# Antibody Fv design against a Clostridium DUF3791 protein

The target was a DUF3791 domain-containing protein from Clostridium, possibly a single domain of it. The site comprised a loop, the helices on either side, and residues toward the C-terminus.

Target sequence: MCIEDNIIQLQVIMSSYLITRWRITPKTFIEKDEKYNILRYIRLCYEPFHLTGEEGIAEDIEEFIRERGGDI

Starting Fv: VH: QVQLVQSGAEVKKPGSSVKVSCKASGGTFIDGYVSWVRQAPGQGLEWMGGIILFSGTPNYAQKFQGRVTITADESTSTAYMELSSLRSEDTAVYYCARWYFDDTDQMKEVWGKGTTVTVSS VL: QSVLTQPPSVSAAPGQKVTISCSGSSSNIGFTGVSWYQQLPGTAPKLLIYDNDYRPSGIPDRFSGSKSGTSATLGITGLQTGDEADYYCGTIDVRRGFSEVFGGGTKLTVL

This is the structural model for those sequences.
Amino acid sequence: MCIEDNIIQLQVIMSSYLITRWRITPKTFIEKDEKYNILRYIRLCYEPFHLTGEEGIAEDIEEFIRERGGDI
Amino acid sequence: QVQLVQSGAEVKKPGSSVKVSCKASGGTFIDGYVSWVRQAPGQGLEWMGGIILFSGTPNYAQKFQGRVTITADESTSTAYMELSSLRSEDTAVYYCARWYFDDTDQMKEVWGKGTTVTVSS
Amino acid sequence: QSVLTQPPSVSAAPGQKVTISCSGSSSNIGFTGVSWYQQLPGTAPKLLIYDNDYRPSGIPDRFSGSKSGTSATLGITGLQTGDEADYYCGTIDVRRGFSEVFGGGTKLTVL
């Protein structure tokens, strides 16, 4: 499996995990991704993230959103 | 149709602990999220925490951090909430609620009937 | 002190329409979808609306929801005496660790 396939797989896993963790719908997740570039962030952070569990990745993403949100 | 069956009412002394159970009836705890929400007499709804069922990962409201423990047992389709160091202000009805997607990808949220916990000496 | 603000009570005659407001902030209503719950006397809450305006199967279309900015509204038309209940809004608050937060509840009286 090439690196691109592994990145996409992590993006899919984390999307499902965050949908459940945040108790949101897939539609709302897509809206959040459009605003905060969550999937792109996962891609950029793939190297440390693929060595981390879903909970740790989710906490990092939540902090990323808070920092990027400014007025949250 | 999934129903949530909660354990029975409890009377507890201050300083003790209570463990409330929430069992899925007519289905299994495979996926989704279980929340624990309490309601003191004459008051509104207060979220205590919840658990991601497939990973067993809990999260807690800051107010209850250190006093609440939420777990799930997939083999028995039962979630648990344990609250320690009970005080009189913990007297409330404790609800479990399950958030999940069904086989048709429709979102469902099902509530248990509640467990009354009374804390008095 | 509820994180979300609702009026404590509303009333209207049978057959009329009522709205219940829910005020929040950018970290909750402004960030994620709003749910509405009906709690009949002596019973558990029941989901009426999720993700701002979606009705679960079995909820009559006289119940509707909307959101604008950091505020949400539950609308109930064709009021019936069986609609007398407490109504709560709820959502996720990202500044509170993605916790669930609720309004203080609104008591609906049908007169």

All structures and outcomes here were computed, and none was measured. Heavy- and light-chain residues are prefixed H: and L: and numbered sequentially along each chain; unprefixed residues belong to the target. Each trial modified the reference, the best design up to that point.

## Trial 1: L:S99->V

L:S99, in CDR-L3, only grazed R23. The valine variant, set against the reference, was predicted to be an equivalent binder. Valine made no lasting contact, suggesting that this side chain contributed little. The reference was kept.

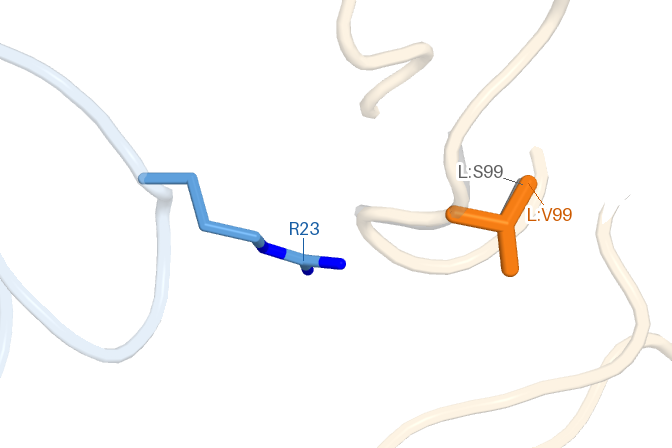
L:S99->V near R23, with the old side chain in gray, the new one in orange and the target in blue. The close-ups each come from a single predicted structure, whose polar contacts are dashed; some don't hold up in repeat predictions, and the text doesn't count them.

## Trial 2: H:T57->R/H:N59->F/L:F31->L

In CDR-H2, H:T57 rested against E55 and H:N59 brushed R23. In CDR-L1, L:F31 contacted K32, Y36 and I65 and hydrogen-bonded to K32 through its backbone. With these substitutions in place, predicted binding fell sharply. The complex could not be modelled reliably, and no single change could be blamed.

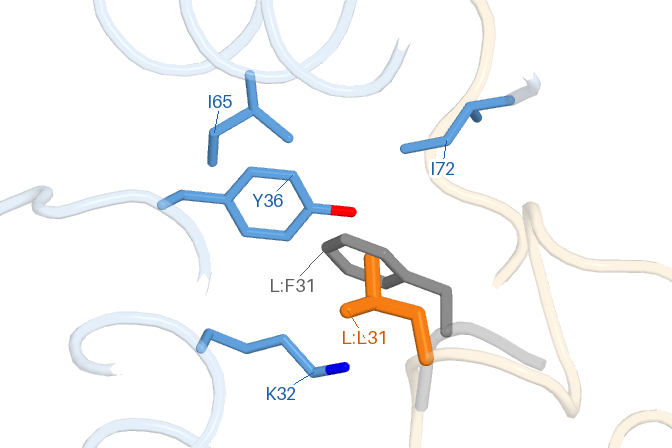
L:F31->L with K32, Y36, I65 and I72, the variant overlaid on the earlier pose.

## Trial 3: H:N59->Y

H:N59, with its marginal R23 contact, was now changed alone. The predicted effect on binding was strongly unfavorable. No dependable pose emerged. Both aromatics tried here appeared in much poorer designs, so the position may lack room for a ring.

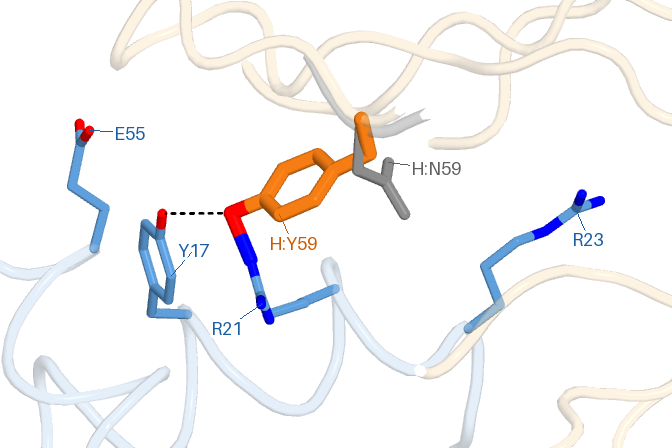
H:N59->Y with Y17, R21, R23 and E55.

## Trial 4: L:D51->Y

L:D51, in CDR-L2, lay against T25 and hydrogen-bonded to T25 and T28. The resulting Fv was predicted to bind more loosely than the reference. Its placement was uncertain, but a compact carboxylate plausibly accepts bonds from neighboring threonine hydroxyls better than a bulky phenol does.

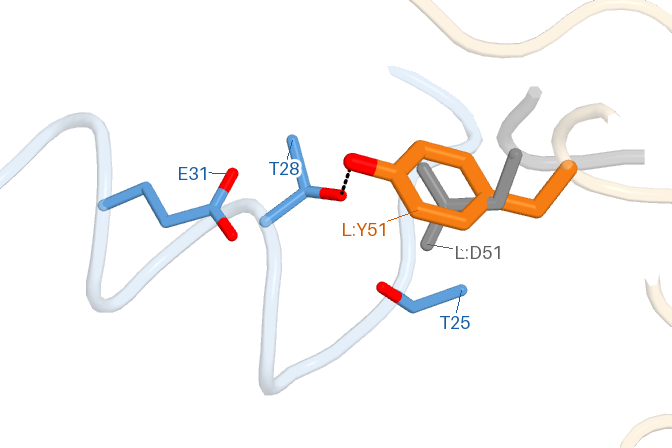
L:D51->Y with T25, T28 and E31.

## Trial 5: L:V94->F

L:V94, in CDR-L3, made a hydrophobic contact with I72. Set against the reference, the phenylalanine variant was a weaker binder in the prediction. Its binding mode was unresolved; the ring may have been too large for the space beside I72.

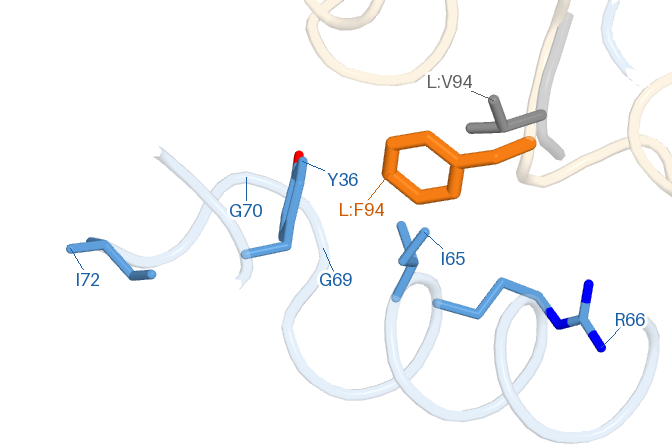
L:V94->F with Y36, I65, R66, G69, G70 and I72.

## Trial 6: H:F54->Y

H:F54, in CDR-H2, had no persistent target contact. With tyrosine in place, computed binding stayed about level. The new ring met Y17, apparently too peripheral a contact to matter, and the reference stood.

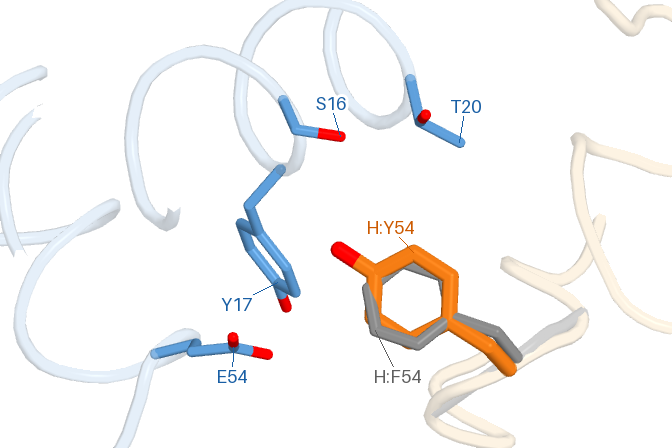
H:F54->Y with S16, Y17, T20 and E54.

## Trial 7: H:W99->E

H:W99, in CDR-H3, covered I19, T20, R23 and I24. The predicted effect of glutamate there was highly unfavorable. No credible pose was obtained. Although glutamate could in principle pair with R23, it probably could not replace the broad nonpolar face of the indole.

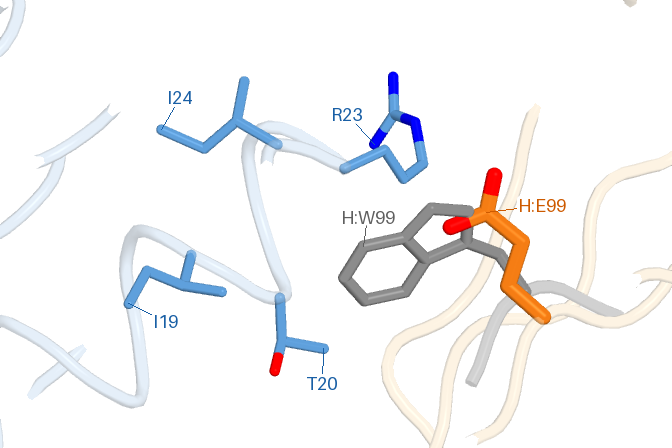
H:W99->E with I19, T20, R23 and I24, the variant overlaid on the earlier pose.

## Trial 8: H:F101->L/H:D105->G/L:I92->V

In CDR-H3, H:F101 leaned on P26 and H:D105 had no stable contact. In CDR-L3, L:I92 skimmed W22 and R23. The resulting Fv was predicted to bind more tightly and became the reference.

L:V92 settled against R23, H:L101 grazed I19, and H:G105 stayed clear of the target. The contacts of H:T57 with E55, H:W99 with I24 and L:F31 with Y36 disappeared. Smaller side chains may have let the Fv reseat around R23, but their individual effects were not separated.

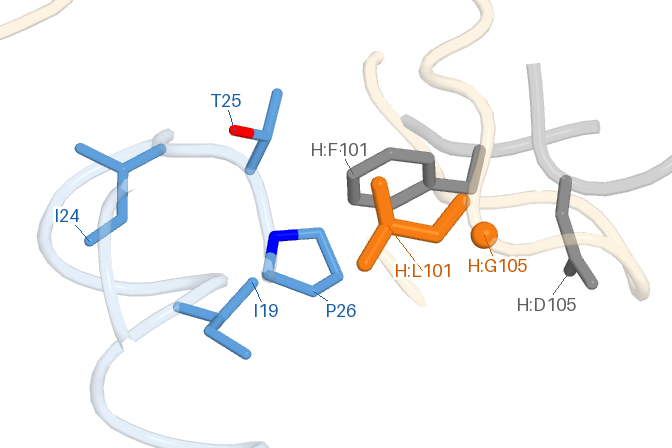
H:F101->L/H:D105->G with I19, I24, T25 and P26.

## Trial 9: L:F98->S

L:F98, in CDR-L3, had initially contacted W22, R23 and E62, but in the current reference it only brushed R21. The serine variant was a stronger predicted binder and became the reference.

L:S98 sat against R21 and hydrogen-bonded to it. L:R95 gained a bond to the I72 backbone, despite approaching the like-charged R66. A small polar residue probably suited the exposed R21 better than an underused ring.

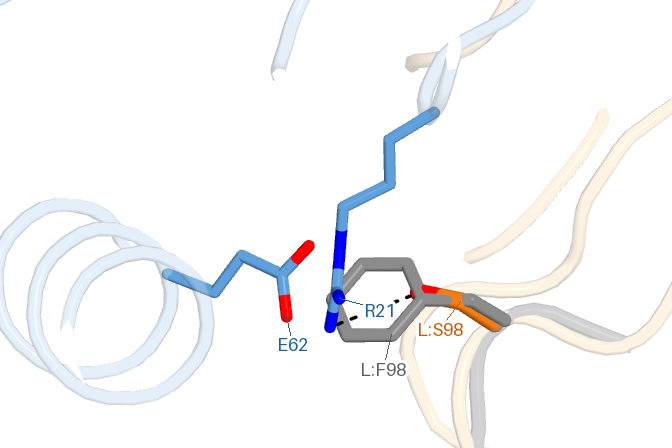
L:F98->S with R21 and E62, the old binder overlaid on the new pose.

## Trial 10: H:Y33->L

H:Y33, in CDR-H1, rested on T20. With leucine in place, predicted binding was essentially unchanged, and the reference stayed. Leucine reached T20 and R23, H:I52 gained T20 and R21, and H:W99 gained I19. Loss of the hydrogen bond from framework residue L:Y37 to R23 may have offset this extra packing.

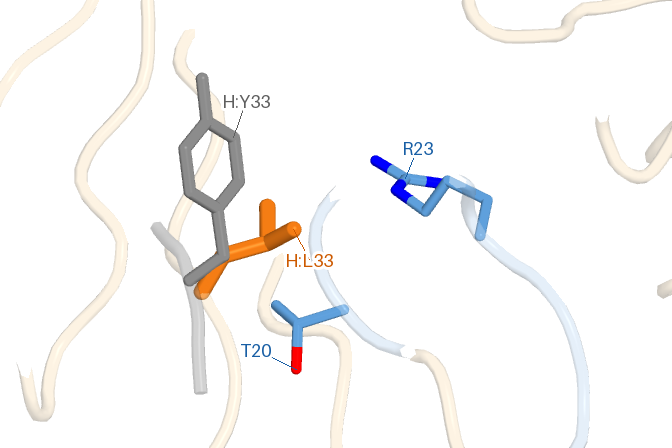
H:Y33->L with T20 and R23.

## Trial 11: L:S98->E

L:S98 touched and hydrogen-bonded to R21. The computed effect of glutamate on binding was unfavorable. It formed no salt bridge with R21, nor any lasting contact, and L:R95 lost its bond to I72. Short reach seemed to matter more here than complementary charge.

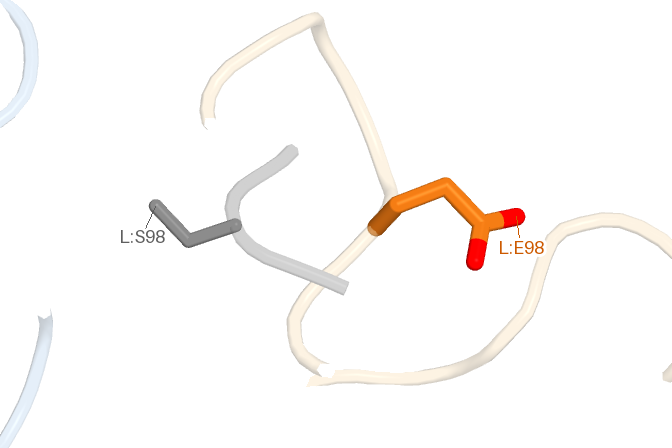
L:S98->E, the old binder overlaid on the new pose, with no target residue close enough to draw.

## Trial 12: H:W99->F/L:V94->I/L:R95->S

H:W99 lay over T20 and R23, and L:V94 against E62 and I72. L:R95 contacted R66 and I72 and bonded to the I72 backbone. The resulting Fv was predicted to bind far more loosely than the reference.

H:F99 kept only R23, and L:S95 scarcely reached R66. L:I94 kept valine's partners and added a backbone hydrogen bond to R66. R23 lost its salt bridge with H:E109 and its bond with L:Y37. Weakening both the R23 surroundings and the hold on I72 probably outweighed any relief of charge repulsion.

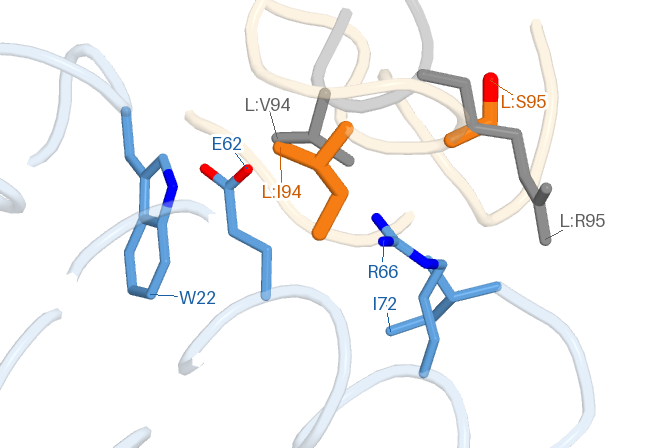
L:V94->I/L:R95->S with W22, E62, R66 and I72.

## Trial 13: L:V94->I

L:V94, beside E62 and I72, was next changed alone. Against the reference, the isoleucine variant was a weaker predicted binder. It added W22 and the backbone bond to R66, and L:S98 bonded to E62, but L:S26 lost its packing with D71, as did L:R95 with I72. As with phenylalanine, extra bulk may have displaced the target's C-terminus.

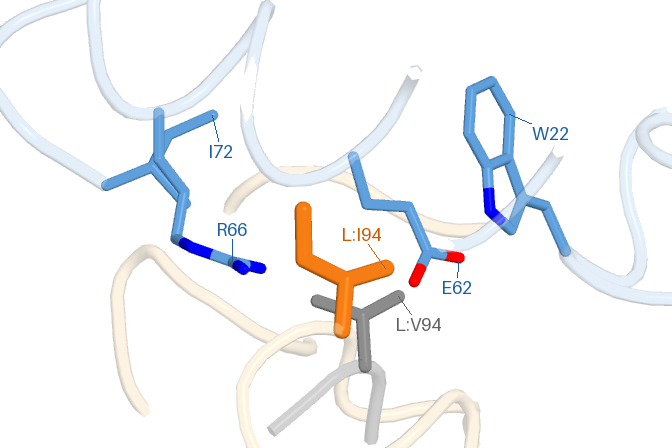
L:V94->I with W22, E62, R66 and I72.

## Trial 14: L:S26->K/L:F31->D/L:S98->Y

L:S26, in CDR-L1, touched D71 and bonded to its backbone. L:F31 nestled among W22, K32, I65 and I72, and L:S98 bonded to R21. With these substitutions in place, predicted binding dropped steeply. No trustworthy pose was found. Placing a carboxylate in a largely hydrophobic patch was a plausible cause, though lysine or tyrosine could also have contributed.

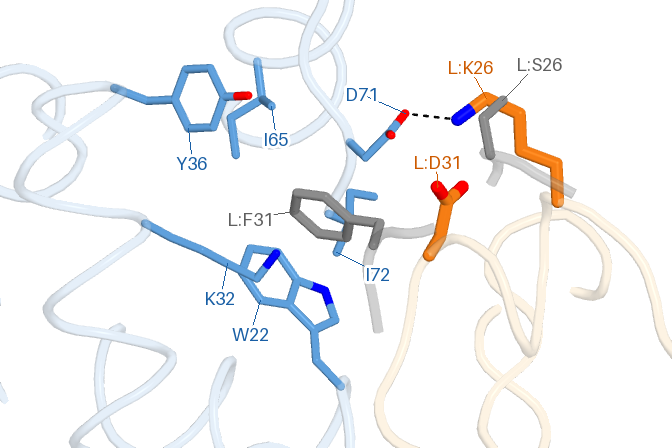
L:F31->D/L:S26->K with W22, K32, Y36, I65, D71 and I72.

## Trial 15: H:Y33->L/H:S55->A/L:V94->I

H:Y33 contacted T20, H:S55 in CDR-H2 grazed E54, and L:V94 contacted E62 and I72. The combined effect on predicted binding was neutral, leaving the reference in place.

H:L33 and L:I94 repeated their earlier contacts, H:A55 met Y17, H:S35 bonded to R23, and H:I52 gained T20 and R21. The H:E109 salt bridge was lost, along with some CDR-L1 packing on D71 and I72. The heavy-chain changes may together have compensated for isoleucine.

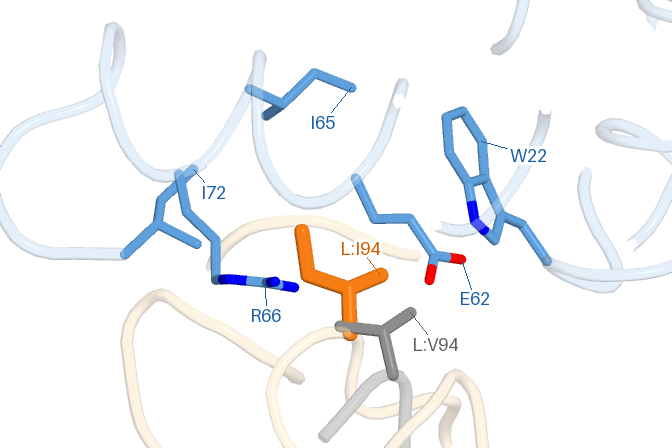
L:V94->I with W22, E62, I65, R66 and I72.

## Trial 16: L:S26->N/L:F31->W/L:D51->Y

L:S26 bonded to the D71 backbone, and L:F31 occupied the patch beside W22. L:D51 contacted I24 and T25 and hydrogen-bonded to T28 and to both the side chain and backbone of T25. The resulting Fv was expected to bind much more loosely than the reference.

L:N26 still bonded to D71, and L:W31 added Y36. L:Y51 kept the T28 bond but lost those to T25, while the L:G33 bond to W22 and the L:Y37 bond to R23 also broke. Larger side chains seemingly cost well-placed hydrogen bonds, consistent with the result for L:D51->Y alone.

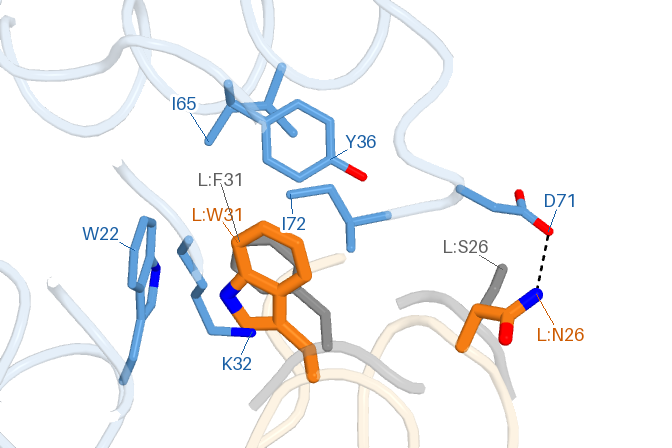
L:F31->W/L:S26->N with W22, K32, Y36, I65, D71 and I72.

## Trial 17: H:Y33->R/H:S35->T/L:G33->V

In CDR-H1, H:Y33 touched T20 and H:S35 had no steady partner. L:G33, in CDR-L1, shared a backbone-to-backbone hydrogen bond with W22. Set against the reference, this variant was predicted to be a weaker binder.

H:R33 bonded to the T20 and R21 backbones, and H:T35 remained unengaged. L:V33 met I24 but lost the W22 bond, while L:Y50 lost T25 and L:D51 lost I24 and the T25 backbone. Valine may have pushed the target loop away, although it was not tested alone.

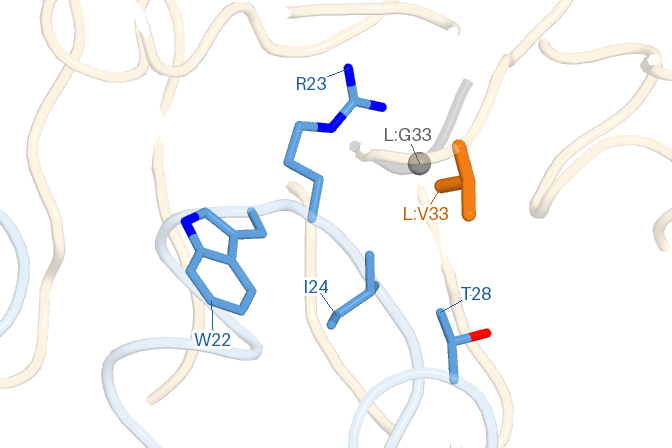
L:G33->V with W22, R23, I24 and T28.

## Final design

The best design came from trial 9 and carried H:F101->L/H:D105->G/L:I92->V/L:F98->S. It was predicted to bind far better than the start, with moderate confidence in the modelled interface.

Final Fv: VH: QVQLVQSGAEVKKPGSSVKVSCKASGGTFIDGYVSWVRQAPGQGLEWMGGIILFSGTPNYAQKFQGRVTITADESTSTAYMELSSLRSEDTAVYYCARWYLDDTGQMKEVWGKGTTVTVSS VL: QSVLTQPPSVSAAPGQKVTISCSGSSSNIGFTGVSWYQQLPGTAPKLLIYDNDYRPSGIPDRFSGSKSGTSATLGITGLQTGDEADYYCGTVDVRRGSSEVFGGGTKLTVL

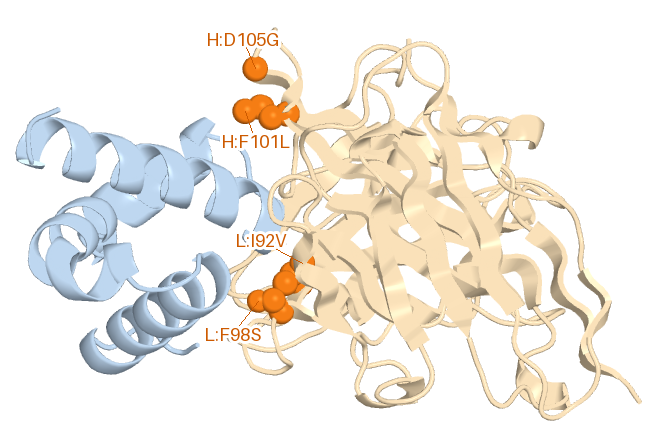
The final complex, with the target in pale blue, the binder in pale orange and side chains that differ from the start as orange spheres.

## What the predictions favored

The modelled interface centered on R23, flanked by H:W99 and L:V92, salt-bridged to H:E109 and L:E100, and hydrogen-bonded to L:Y37. Designs retaining tryptophan at H:99 fared best. The adjoining target residues favored compact partners: serine at L:98 for R21, aspartate at L:51 for T25 and T28, and probably glycine at L:33 for the W22 backbone.

Toward the target's C-terminus, the best design kept phenylalanine at L:31 against W22, K32, I65 and I72, valine at L:94, and L:S26 and L:R95 bonding to the D71 and I72 backbones. Of these, only valine was tested in isolation.

The predictions tolerated modest changes at H:33, H:54 and L:99. They disfavored aromatics at H:59 and L:51, added bulk at L:94, and glutamate at H:99 or L:98, even near a target arginine. Extra contacts brought no predicted gain when they came at the cost of existing bonds to the W22–T25 stretch.